# Side-chain requirements for a nanobody against a Burkholderia inclusion body protein

The surface that the nanobody covers on this Burkholderia inclusion body protein has two parts. One is a loop in which aspartates lead into a run of small, largely nonpolar residues. The other is a set of strands bearing acidic and polar side chains and an arginine. All structures and binding effects described here are computed estimates, not measurements.

Target sequence, possibly a single domain of the protein: MAEPNQPADEPARCSDVLVIADVATLLDAYPDASLDPDAPTPVGGKYLYVMYGGVEQALGRNDSRIVAPLSPGDALHLHESALSLYGEKRVLFYRMTPADMGIVGPIELHTRESTVVVPNPDDPMQPRAQDLTEHFWRVPLAAVGSTDCEADFMIADRTCAPLAYFTWQVRIEVLGDTSPA

Starting nanobody: DVQLVESGGGSVQAGGSLRLSCAASGKPLSNLKVGWFRQAPGKEREGVAAGYPAIDDVYYADSVKGRFTVSLDNAENTVYLQMNSLKPEDTALYYCAATKRRGSDYLAPDYYDYWGQGTQVTVSS

Backbone model:
């Protein structure tokens, strides 16, 4: 809901966050991982790395934290990827549930049609365009504070068959815009 | 369905220790949120410790932090509550509970769907 004294046209900022899952190590460590999407197997953070699009956090971290130096009304866009590059197996979030909806609002899947640049094997200096559907999970920031979040993901192969369901317990910290006063 | 059976309750002097067990059948506890709850006479049921013991992601009530520890034995499908430095205030009927619900009010009893029958712990002065 808009504040009474704000302009009606308020640009929301968003920041991109990349979550990288070490799929091979996960599957090796959890050979009996859940095949029930309503009871996913919990995993510790050492298998998931969080990387940010800002310079303040140049290195990926596997400490199960997502830090947003953004204001209420802004959003994070979460992108999940596997270390298995273009391989047999993908990582897909399928449900993300924050504990405190007053800090982080409902997290939902968004898709868009995009044209991306891909390598040209005939001439790598002459890249080419390819159309695809991109996706991200939109994390609306409702207030300064922190909340735990259950990030449920699957590992699936090219047949769209789920191989395992996992849940990642991650803390989302909304710091507010810390630009100097 | 998950069936939960608590054991290990009893009487102990203040300062003593007890270990409660919660054996489960039907589903692996390692894939569920699991918690220990207690109800003292005349009081409402309250959360003691809960979360995902399989990855040591367990939240403890302030009154038990540092004294109580939750652990899981996957092979036995059993969760334990190790209670040390027991106080008369710890006297209660202790329950094991589990849930598949999403969201993270881990210590709220209303959050949990599967309950055991309870085991009594009595701590004398």
């Amino acid at each position: 809901m808009a504040e009474p004294n704000q302009p009606a046209d308020e640009p929301a900022r968003c920041s991109d966050v990349l979550v990288i899952a070490d799929v091979a190590t996960l599957l090796d460590a959890y050979p009996d991982a859940s095949l029930d999407p309503d009871a996913p197997t919990p995993v510790g953070g050492k298998y998931l790395y969080v990387m940010y699009g800002g310079v303040e956090q140049a290195l990926g971290r596997n400490d199960s934290r997502i830090v947003a130096p953004l204001s209420p009304g802004d959003a994070l866009h979460l992108h999940e990827s596997a270390l298995s590059l273009y391989g047999e197996k993908r990582v897909l979030f399928y449900r993300m549930t924050p504990a405190d909806m007053g800090i982080v609002g409902p997290i939902e899947l968004h898709t868009r049609e995009s044209t991306v640049v891909v390598p040209n094997p005939d001439d790598p200096m002459q890249p080419r365009a390819q159309d695809l559907t991109e996706h991200f999970w939109r994390v609306p920031l409702a207030a300064v504070g922190s909340t735990d979040c259950e990030a449920d993901f699957m590992i699936a192969d090219r047949t769209c068959a789920p191989l395992a369901y996992f849940t990642w317990q991650v803390r989302i910290e909304v710091l507010g815009d810390t630009s100097p006063a | 369905d998950v069936q939960l059976v608590e054991s290990g309750g009893g009487s102990v002097q203040a300062g003593g220790s007890l270990r409660l067990s919660c054996a489960a059948s039907g589903k692996p506890l390692s894939n569920l949120k699991v918690g220990w709850f207690r109800q003292a006479p005349g009081k409402e049921r309250e959360g003691v410790a809960a979360g995902y013991p399989a990855i040591d992601d367990v939240y403890y009530a302030d009154s038990v932090k540092g004294r109580f520890t939750v652990s899981l034995d996957n092979a036995e499908n059993t969760v334990y509550l190790q209670m040390n430095s027991l106080k008369p205030e710890d006297t209660a009927l202790y329950y094991c509970a589990a849930t598949k619900r999403r969201g993270s009010d881990y210590l709220a009893p209303d959050y949990y769907d599967y309950w055991g029958q309870g085991t009594q712990v009595t701590v004398s002065s």

In the starting model, binder N31 (CDR1), I55 (CDR2) and K100 (CDR3) meet the target loop between D36 and V43. Binder K33, Y59, G103 and Y106 face the strands, while Y52 and R102 span both regions. Each variant is made from, and compared with, the best design so far, called the baseline.

## 1. I55R

The predicted verdict on I55R is sharply reduced binding. In the baseline, this CDR2 isoleucine rests against target P42 and V43, whereas the variant cannot be placed reliably. A long, charged side chain probably suits this nonpolar patch poorly, and I55 stays.

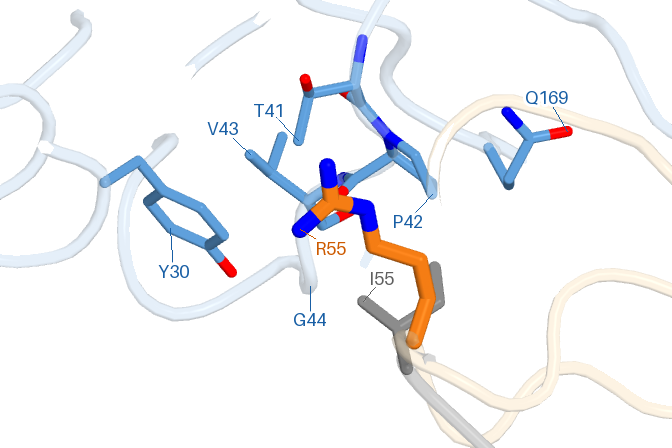
I55R laid onto the baseline pose, with the old side chain gray, the new one orange, and target residues including P42 and V43 blue. These views use one predicted model apiece and draw its polar contacts as dashes; the text counts only contacts that most of the models share.

## 2. A54G/D57S/K100R

Think of A54G/D57S/K100R as a large downgrade to predicted binding. Before the swaps, binder A54 has no stable contact, D57 grazes target Q169, and K100 forms a salt bridge with target D36 while lying against D38 and A39. The variant has no dependable pose, so the damage cannot be divided between CDR2 and CDR3. The swaps are discarded.

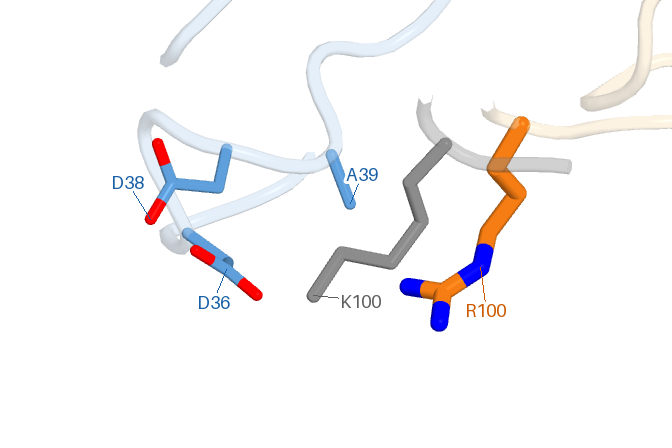
K100R beside target D36, D38 and A39.

## 3. V34T/D57N/Y59K

The computed outcome of V34T/D57N/Y59K is a more stable complex. The contacts do not explain it: binder position 34 stays off the target, N57 only brushes target Q169 as the aspartate did, and K59 loses the tyrosine's hydrogen bond to target D148. A more positive CDR2 may suit the acidic surface, although no swap is isolated. This variant becomes the baseline.

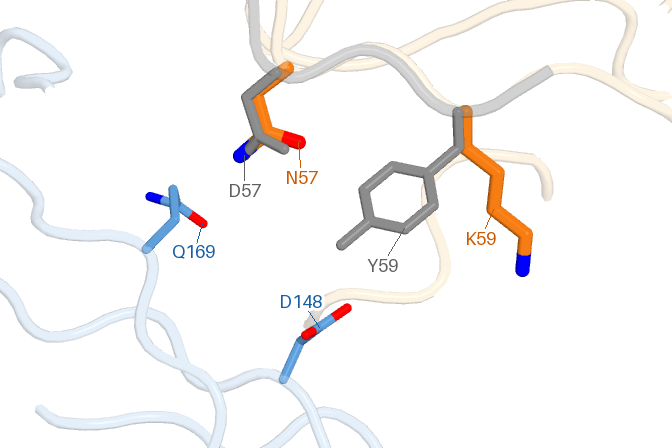
D57N and Y59K with target D148 and Q169.

## 4. R102A/G103D/Y106E

With R102A/G103D/Y106E applied, binding is expected to fall steeply. In the baseline CDR3, R102 forms salt bridges with target E150 and D152 and a hydrogen bond with T167. The G103 backbone bonds to target E150, and Y106 to target Q169. No credible pose emerges for the variant, plausibly because it removes a positive charge and brings carboxylates toward acidic strands. The baseline stands.

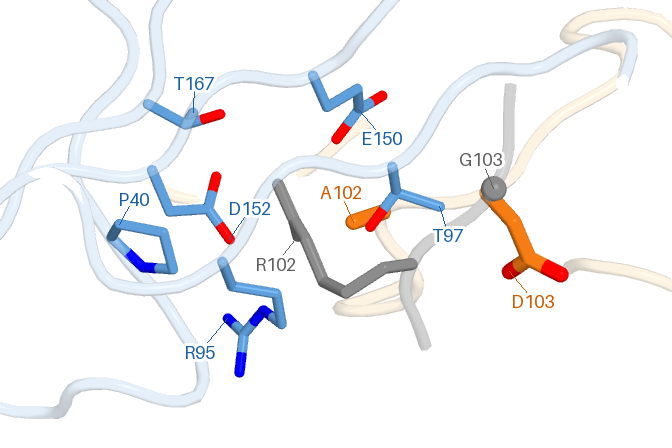
R102A and G103D near target R95, E150, D152 and T167.

## 5. I55L/K100R/S104F

The model estimates that I55L/K100R/S104F greatly diminishes binding. Binder L55 adds target G44 to the isoleucine's contacts, and F104 spreads over target T97 to A99 and D148 to E150, where serine met only A99. However, R100 loses the salt bridge to target D36, and binder K33 loses its own to target E150. Binder N31 and R102 also give up some packing. The new side chains may shift the wider interface, and none is kept.

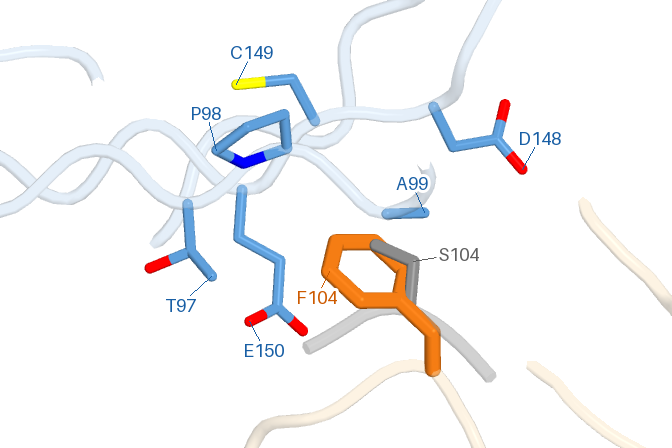
S104F with target T97 to A99 and D148 to E150.

## 6. L32A

The predicted affinity for L32A is severely compromised. This CDR1 leucine only skims target A39, but with alanine that contact disappears and neighboring binder N31 also leaves A39. A bulky residue here may support the shape of CDR1, which would make it matter more than its direct contact suggests. The swap is dropped.

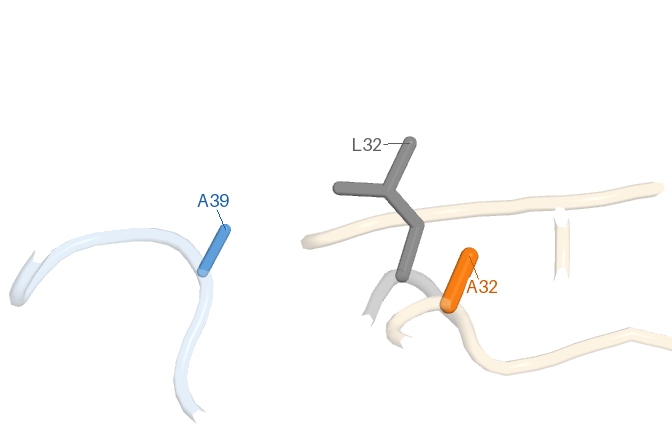
L32A beside target A39.

## 7. R102H/G103R/S104I

The modelled verdict on R102H/G103R/S104I is much weaker binding. This CDR3 segment ordinarily engages target E150, D152, T167 and A99, but the variant has no trustworthy placement. Histidine, shorter and mostly neutral, probably cannot replace the arginine's salt bridges, although added bulk at the next positions may contribute. The baseline is retained.

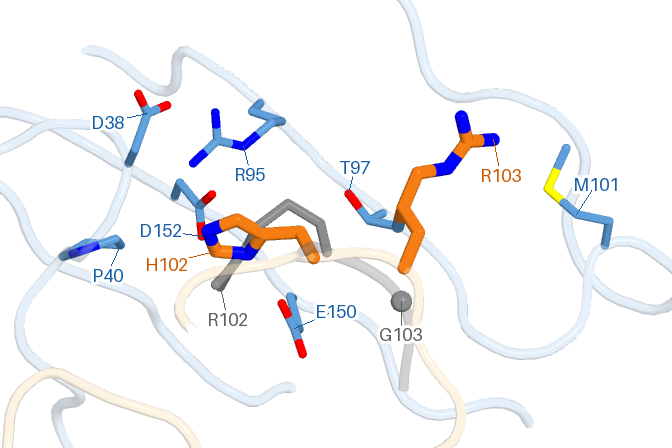
R102H and G103R near target R95, T97, E150 and D152.

## 8. N31R/G103T/S104T

N31R/G103T/S104T amounts to a major downgrade in predicted binding. Baseline N31 fits against target A39, P40 and T41 and hydrogen-bonds to T41, while the G103 backbone bonds to target E150. Arginine may be too long for the asparagine's site, but the variant's pose is uncertain and the CDR3 threonines could also be responsible. Nothing is carried forward.

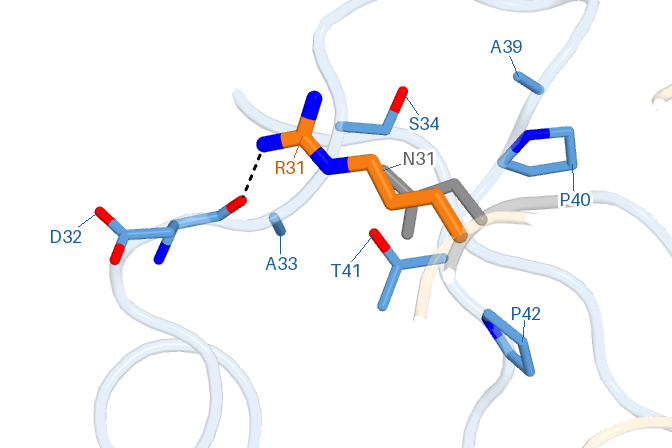
N31R beside the target loop, including S34 and A39 to P42.

## 9. S30V

S30V is predicted to stabilize the complex. Valine, like serine, makes only glancing contact with target P42 from CDR1. Elsewhere, binder K59 gains a salt bridge with target D148, so the benefit may be indirect, perhaps a small change in how the nanobody sits. V30 joins the baseline.

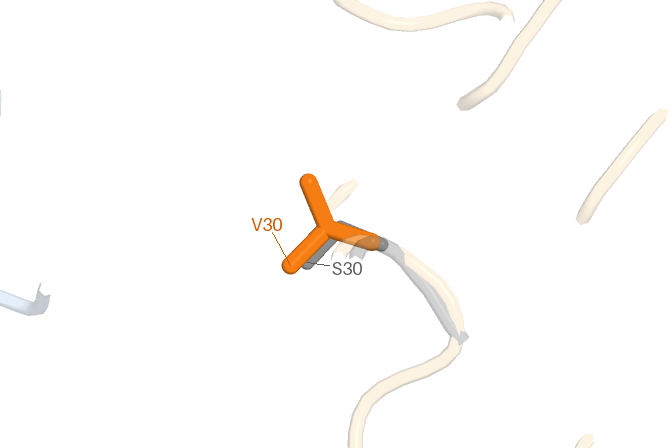
S30V, with no target residue close enough to be drawn.

## 10. L32Y/S104V/Y106K

With L32Y/S104V/Y106K applied, predicted binding is enhanced. Binder Y32 loses the leucine's faint contact with target A39 but preserves bulk, and V104 just reaches target E150. K106 exchanges the tyrosine's hydrogen bond to target Q169 for a marginal approach to D148. Meanwhile, binder I55 gains contact with target Q169, and K59 loses its salt bridge.

These mixed changes offer no clear explanation, though extra positive charge near the acidic strands may help. All three swaps enter the baseline.

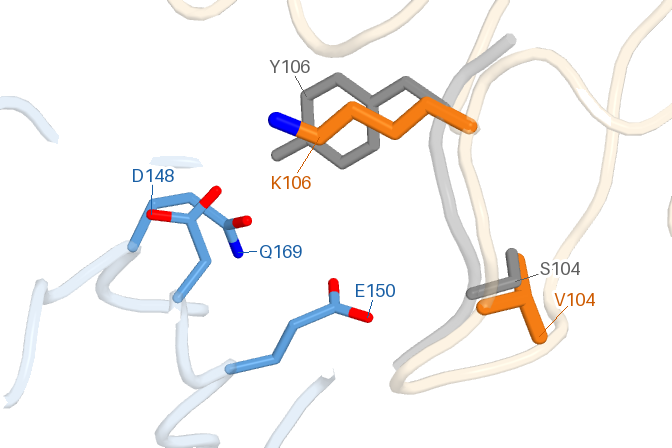
Y106K and S104V with target D148, E150 and Q169.

## 11. N31V/Y52F/G103N

By the model's estimate, N31V/Y52F/G103N diminishes binding substantially. Binder V31 retains target A39 but loses P40 and the hydrogen-bonded T41. F52, lacking the hydroxyl, leaves target T167. N103 keeps the backbone bond to target E150 and adds contacts from T97 to A99, including a hydrogen bond to the T97 backbone. These gains apparently fail to offset the losses, and the variant is set aside.

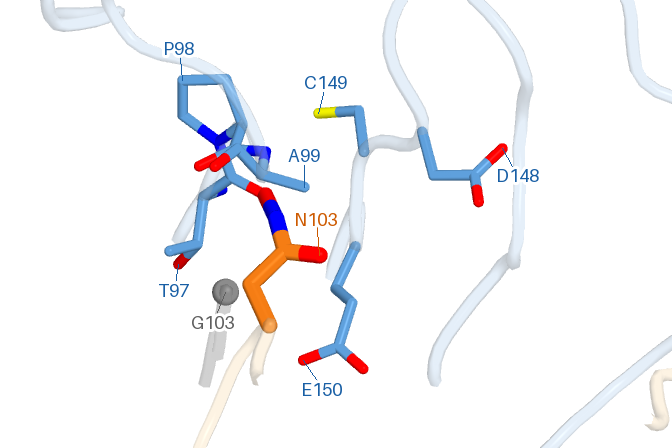
G103N with target T97 to A99 and D148 to E150.

## 12. K33L/Y52W/R102Q

Computed affinity for K33L/Y52W/R102Q is heavily compromised. In the baseline, K33 pairs with target E150, R102 pairs with E150 and D152, and Y52 lies against target P42, T167 and Q169. The variant finds no convincing pose. Removing both positive charges is a likely cause, though tryptophan may also crowd the tyrosine's site. The baseline holds.

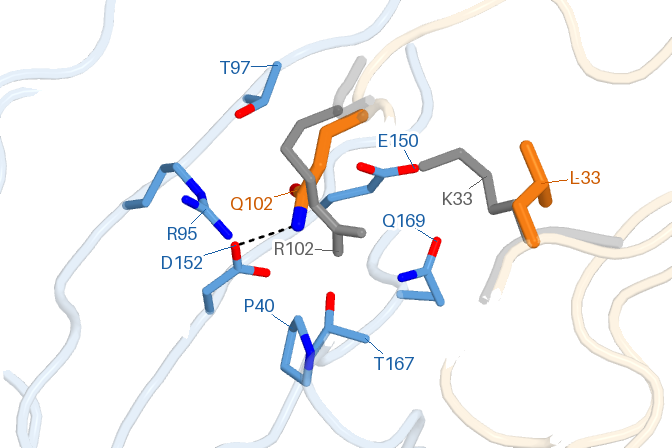
R102Q and K33L near target E150, D152, T167 and Q169.

## 13. Y52D/K100Y/G103Y

The predicted verdict on Y52D/K100Y/G103Y is greatly reduced binding. The swaps remove the ring that meets target P42, T167 and Q169, remove the charge paired with target D36, and enlarge the glycine bonded to target E150. Aspartate seems a poor substitute for a ring near acidic strands, but without a reliable pose the cause remains open. The swaps are rejected.

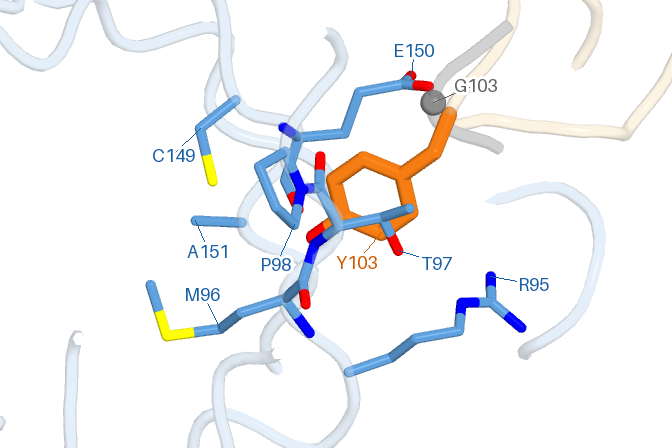
G103Y laid onto the baseline pose, near target R95 to P98 and C149 to A151.

## 14. Y52L/I55L/K106R

Think of Y52L/I55L/K106R as a steep downgrade to modelled binding. In CDR2, L52 loses target T167, L55 keeps target P42 and V43 but loses Q169, and the unchanged N57 also leaves Q169. Binder R106 gains a hydrogen bond to Q169, where lysine only approached target D148. This suggests that CDR2 needs particular shapes as well as hydrophobicity. The baseline remains.

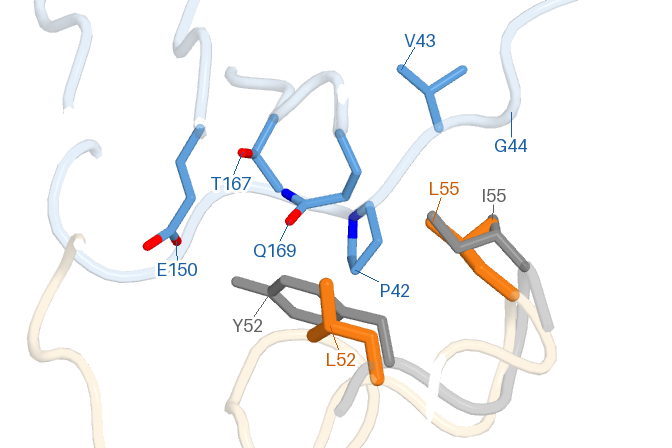
I55L and Y52L with target P42, V43, T167 and Q169.

## 15. G103Y

The computed outcome of G103Y is a complex of about the same stability. Tyrosine preserves the backbone bond to target E150, covers T97 to A99 and hydrogen-bonds to D148, while binder R102 loses some packing against E150. The position evidently has room for a ring, so this swap alone is unlikely to explain variant 13. With no clear gain, glycine stays.

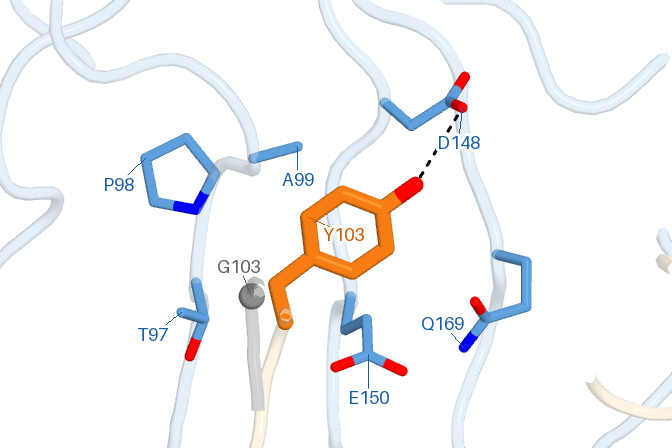
G103Y with target T97 to A99, D148 and E150.

## 16. N31P/I55N/G103T

With N31P/I55N/G103T applied, binding is expected to be far weaker. Proline lacks the amide side chain that N31 presents to target T41, and N55 puts a polar group where isoleucine met target P42, V43 and Q169. Either could matter, as could a branched threonine at the position bonded to target E150. The pose is too uncertain to distinguish them, and none is adopted.

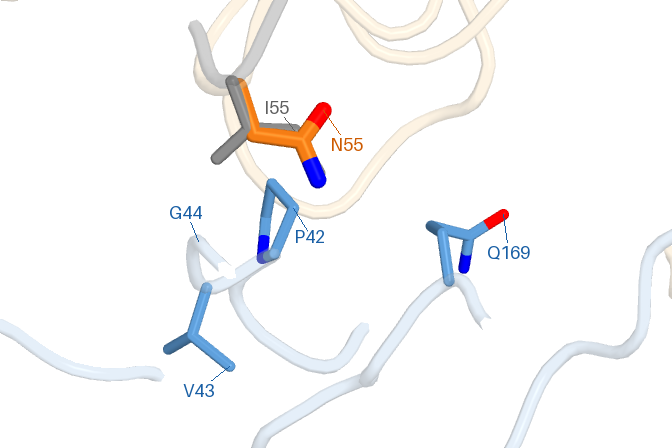
I55N laid onto the baseline pose, with target P42, V43, G44 and Q169.

## 17. K100N

The model estimates that K100N leaves binding about the same. This CDR3 position gives up its salt bridge to target D36 and its packing against D38 and A39, and hydrogen-bonds to the D38 backbone instead. Binder Y32 settles against target A39, while R102 loses packing against target E150. The changes may roughly cancel, and the baseline keeps lysine.

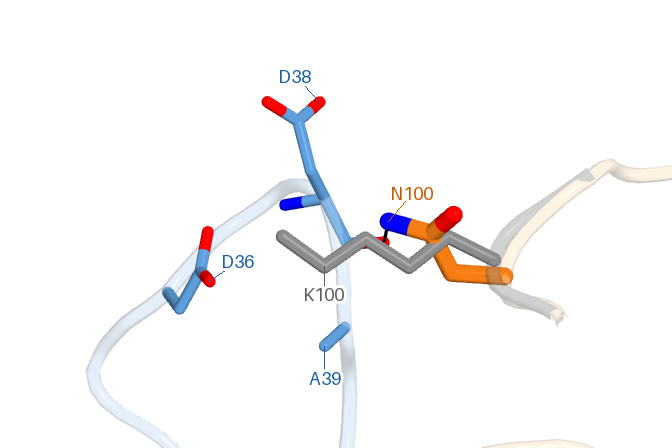
K100N beside target D36, D38 and A39.

## 18. K100S

Predicted affinity for K100S is essentially unaltered. Serine replaces the lysine's contacts with only a light touch on target D38. Binder Y32 again gains target A39, while I55 and R102 lose packing against target Q169 and E150, respectively. The salt bridge to target D36 therefore appears dispensable in this background. The baseline is unchanged.

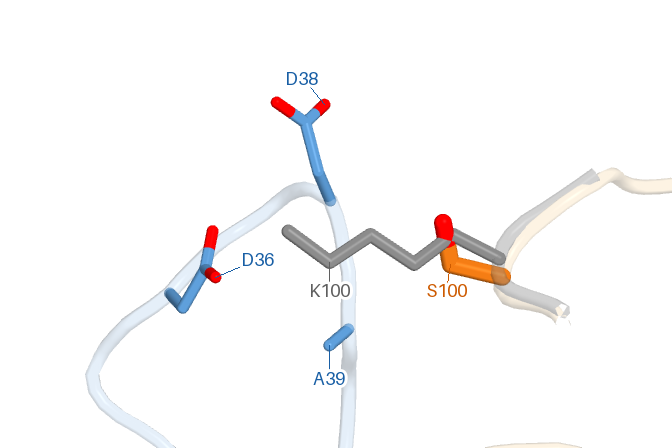
K100S beside target D36, D38 and A39.

## The resulting design and its interface

The best design is variant 10, which carries S30V/L32Y/V34T/D57N/Y59K/S104V/Y106K. It is predicted to bind far better than the starting nanobody, and its interface is modelled with confidence.

Final nanobody: DVQLVESGGGSVQAGGSLRLSCAASGKPLVNYKTGWFRQAPGKEREGVAAGYPAIDNVKYADSVKGRFTVSLDNAENTVYLQMNSLKPEDTALYYCAATKRRGVDKLAPDYYDYWGQGTQVTVSS

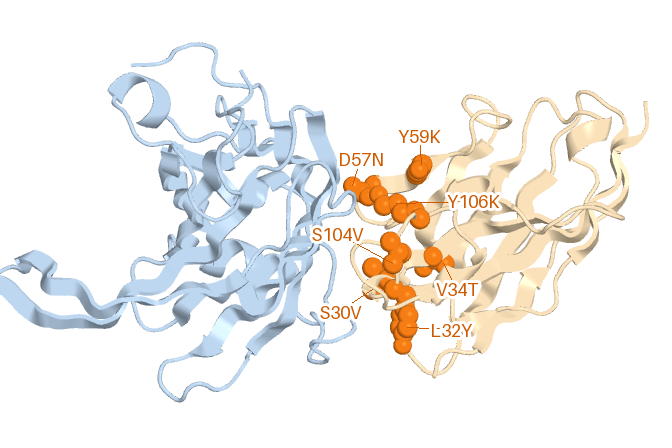
The final complex, with the target pale blue, the binder pale orange, and side chains that differ from the start as orange spheres.

The predictions favor a binder that keeps the central contacts and changes their surroundings. On the strands, this means positive side chains at binder K33 and R102 facing target E150, with the arginine also reaching D152. Along the loop, it means a compact hydrogen-bonding residue at binder 31 for target T41, and isoleucine at 55 for target P42 and V43. Tyrosine at binder 52 links the two regions. Of these positions, only 55 is varied alone, so the others rest on contacts and combined swaps.

Around this core, the predictions favor valine at binder 30, a bulky residue at 32, and the combinations that make CDR2 and CDR3 more positive. Position 100 tolerates asparagine or serine, and 103 accepts tyrosine with its backbone bond to target E150 intact. They disfavor charged or polar residues at 55, alanine at 32, and combinations that replace N31, Y52 or R102 or make CDR3 acidic. Extra coverage of target T97 to A99 shows no predicted benefit in these variants and should not come at the expense of the existing contacts.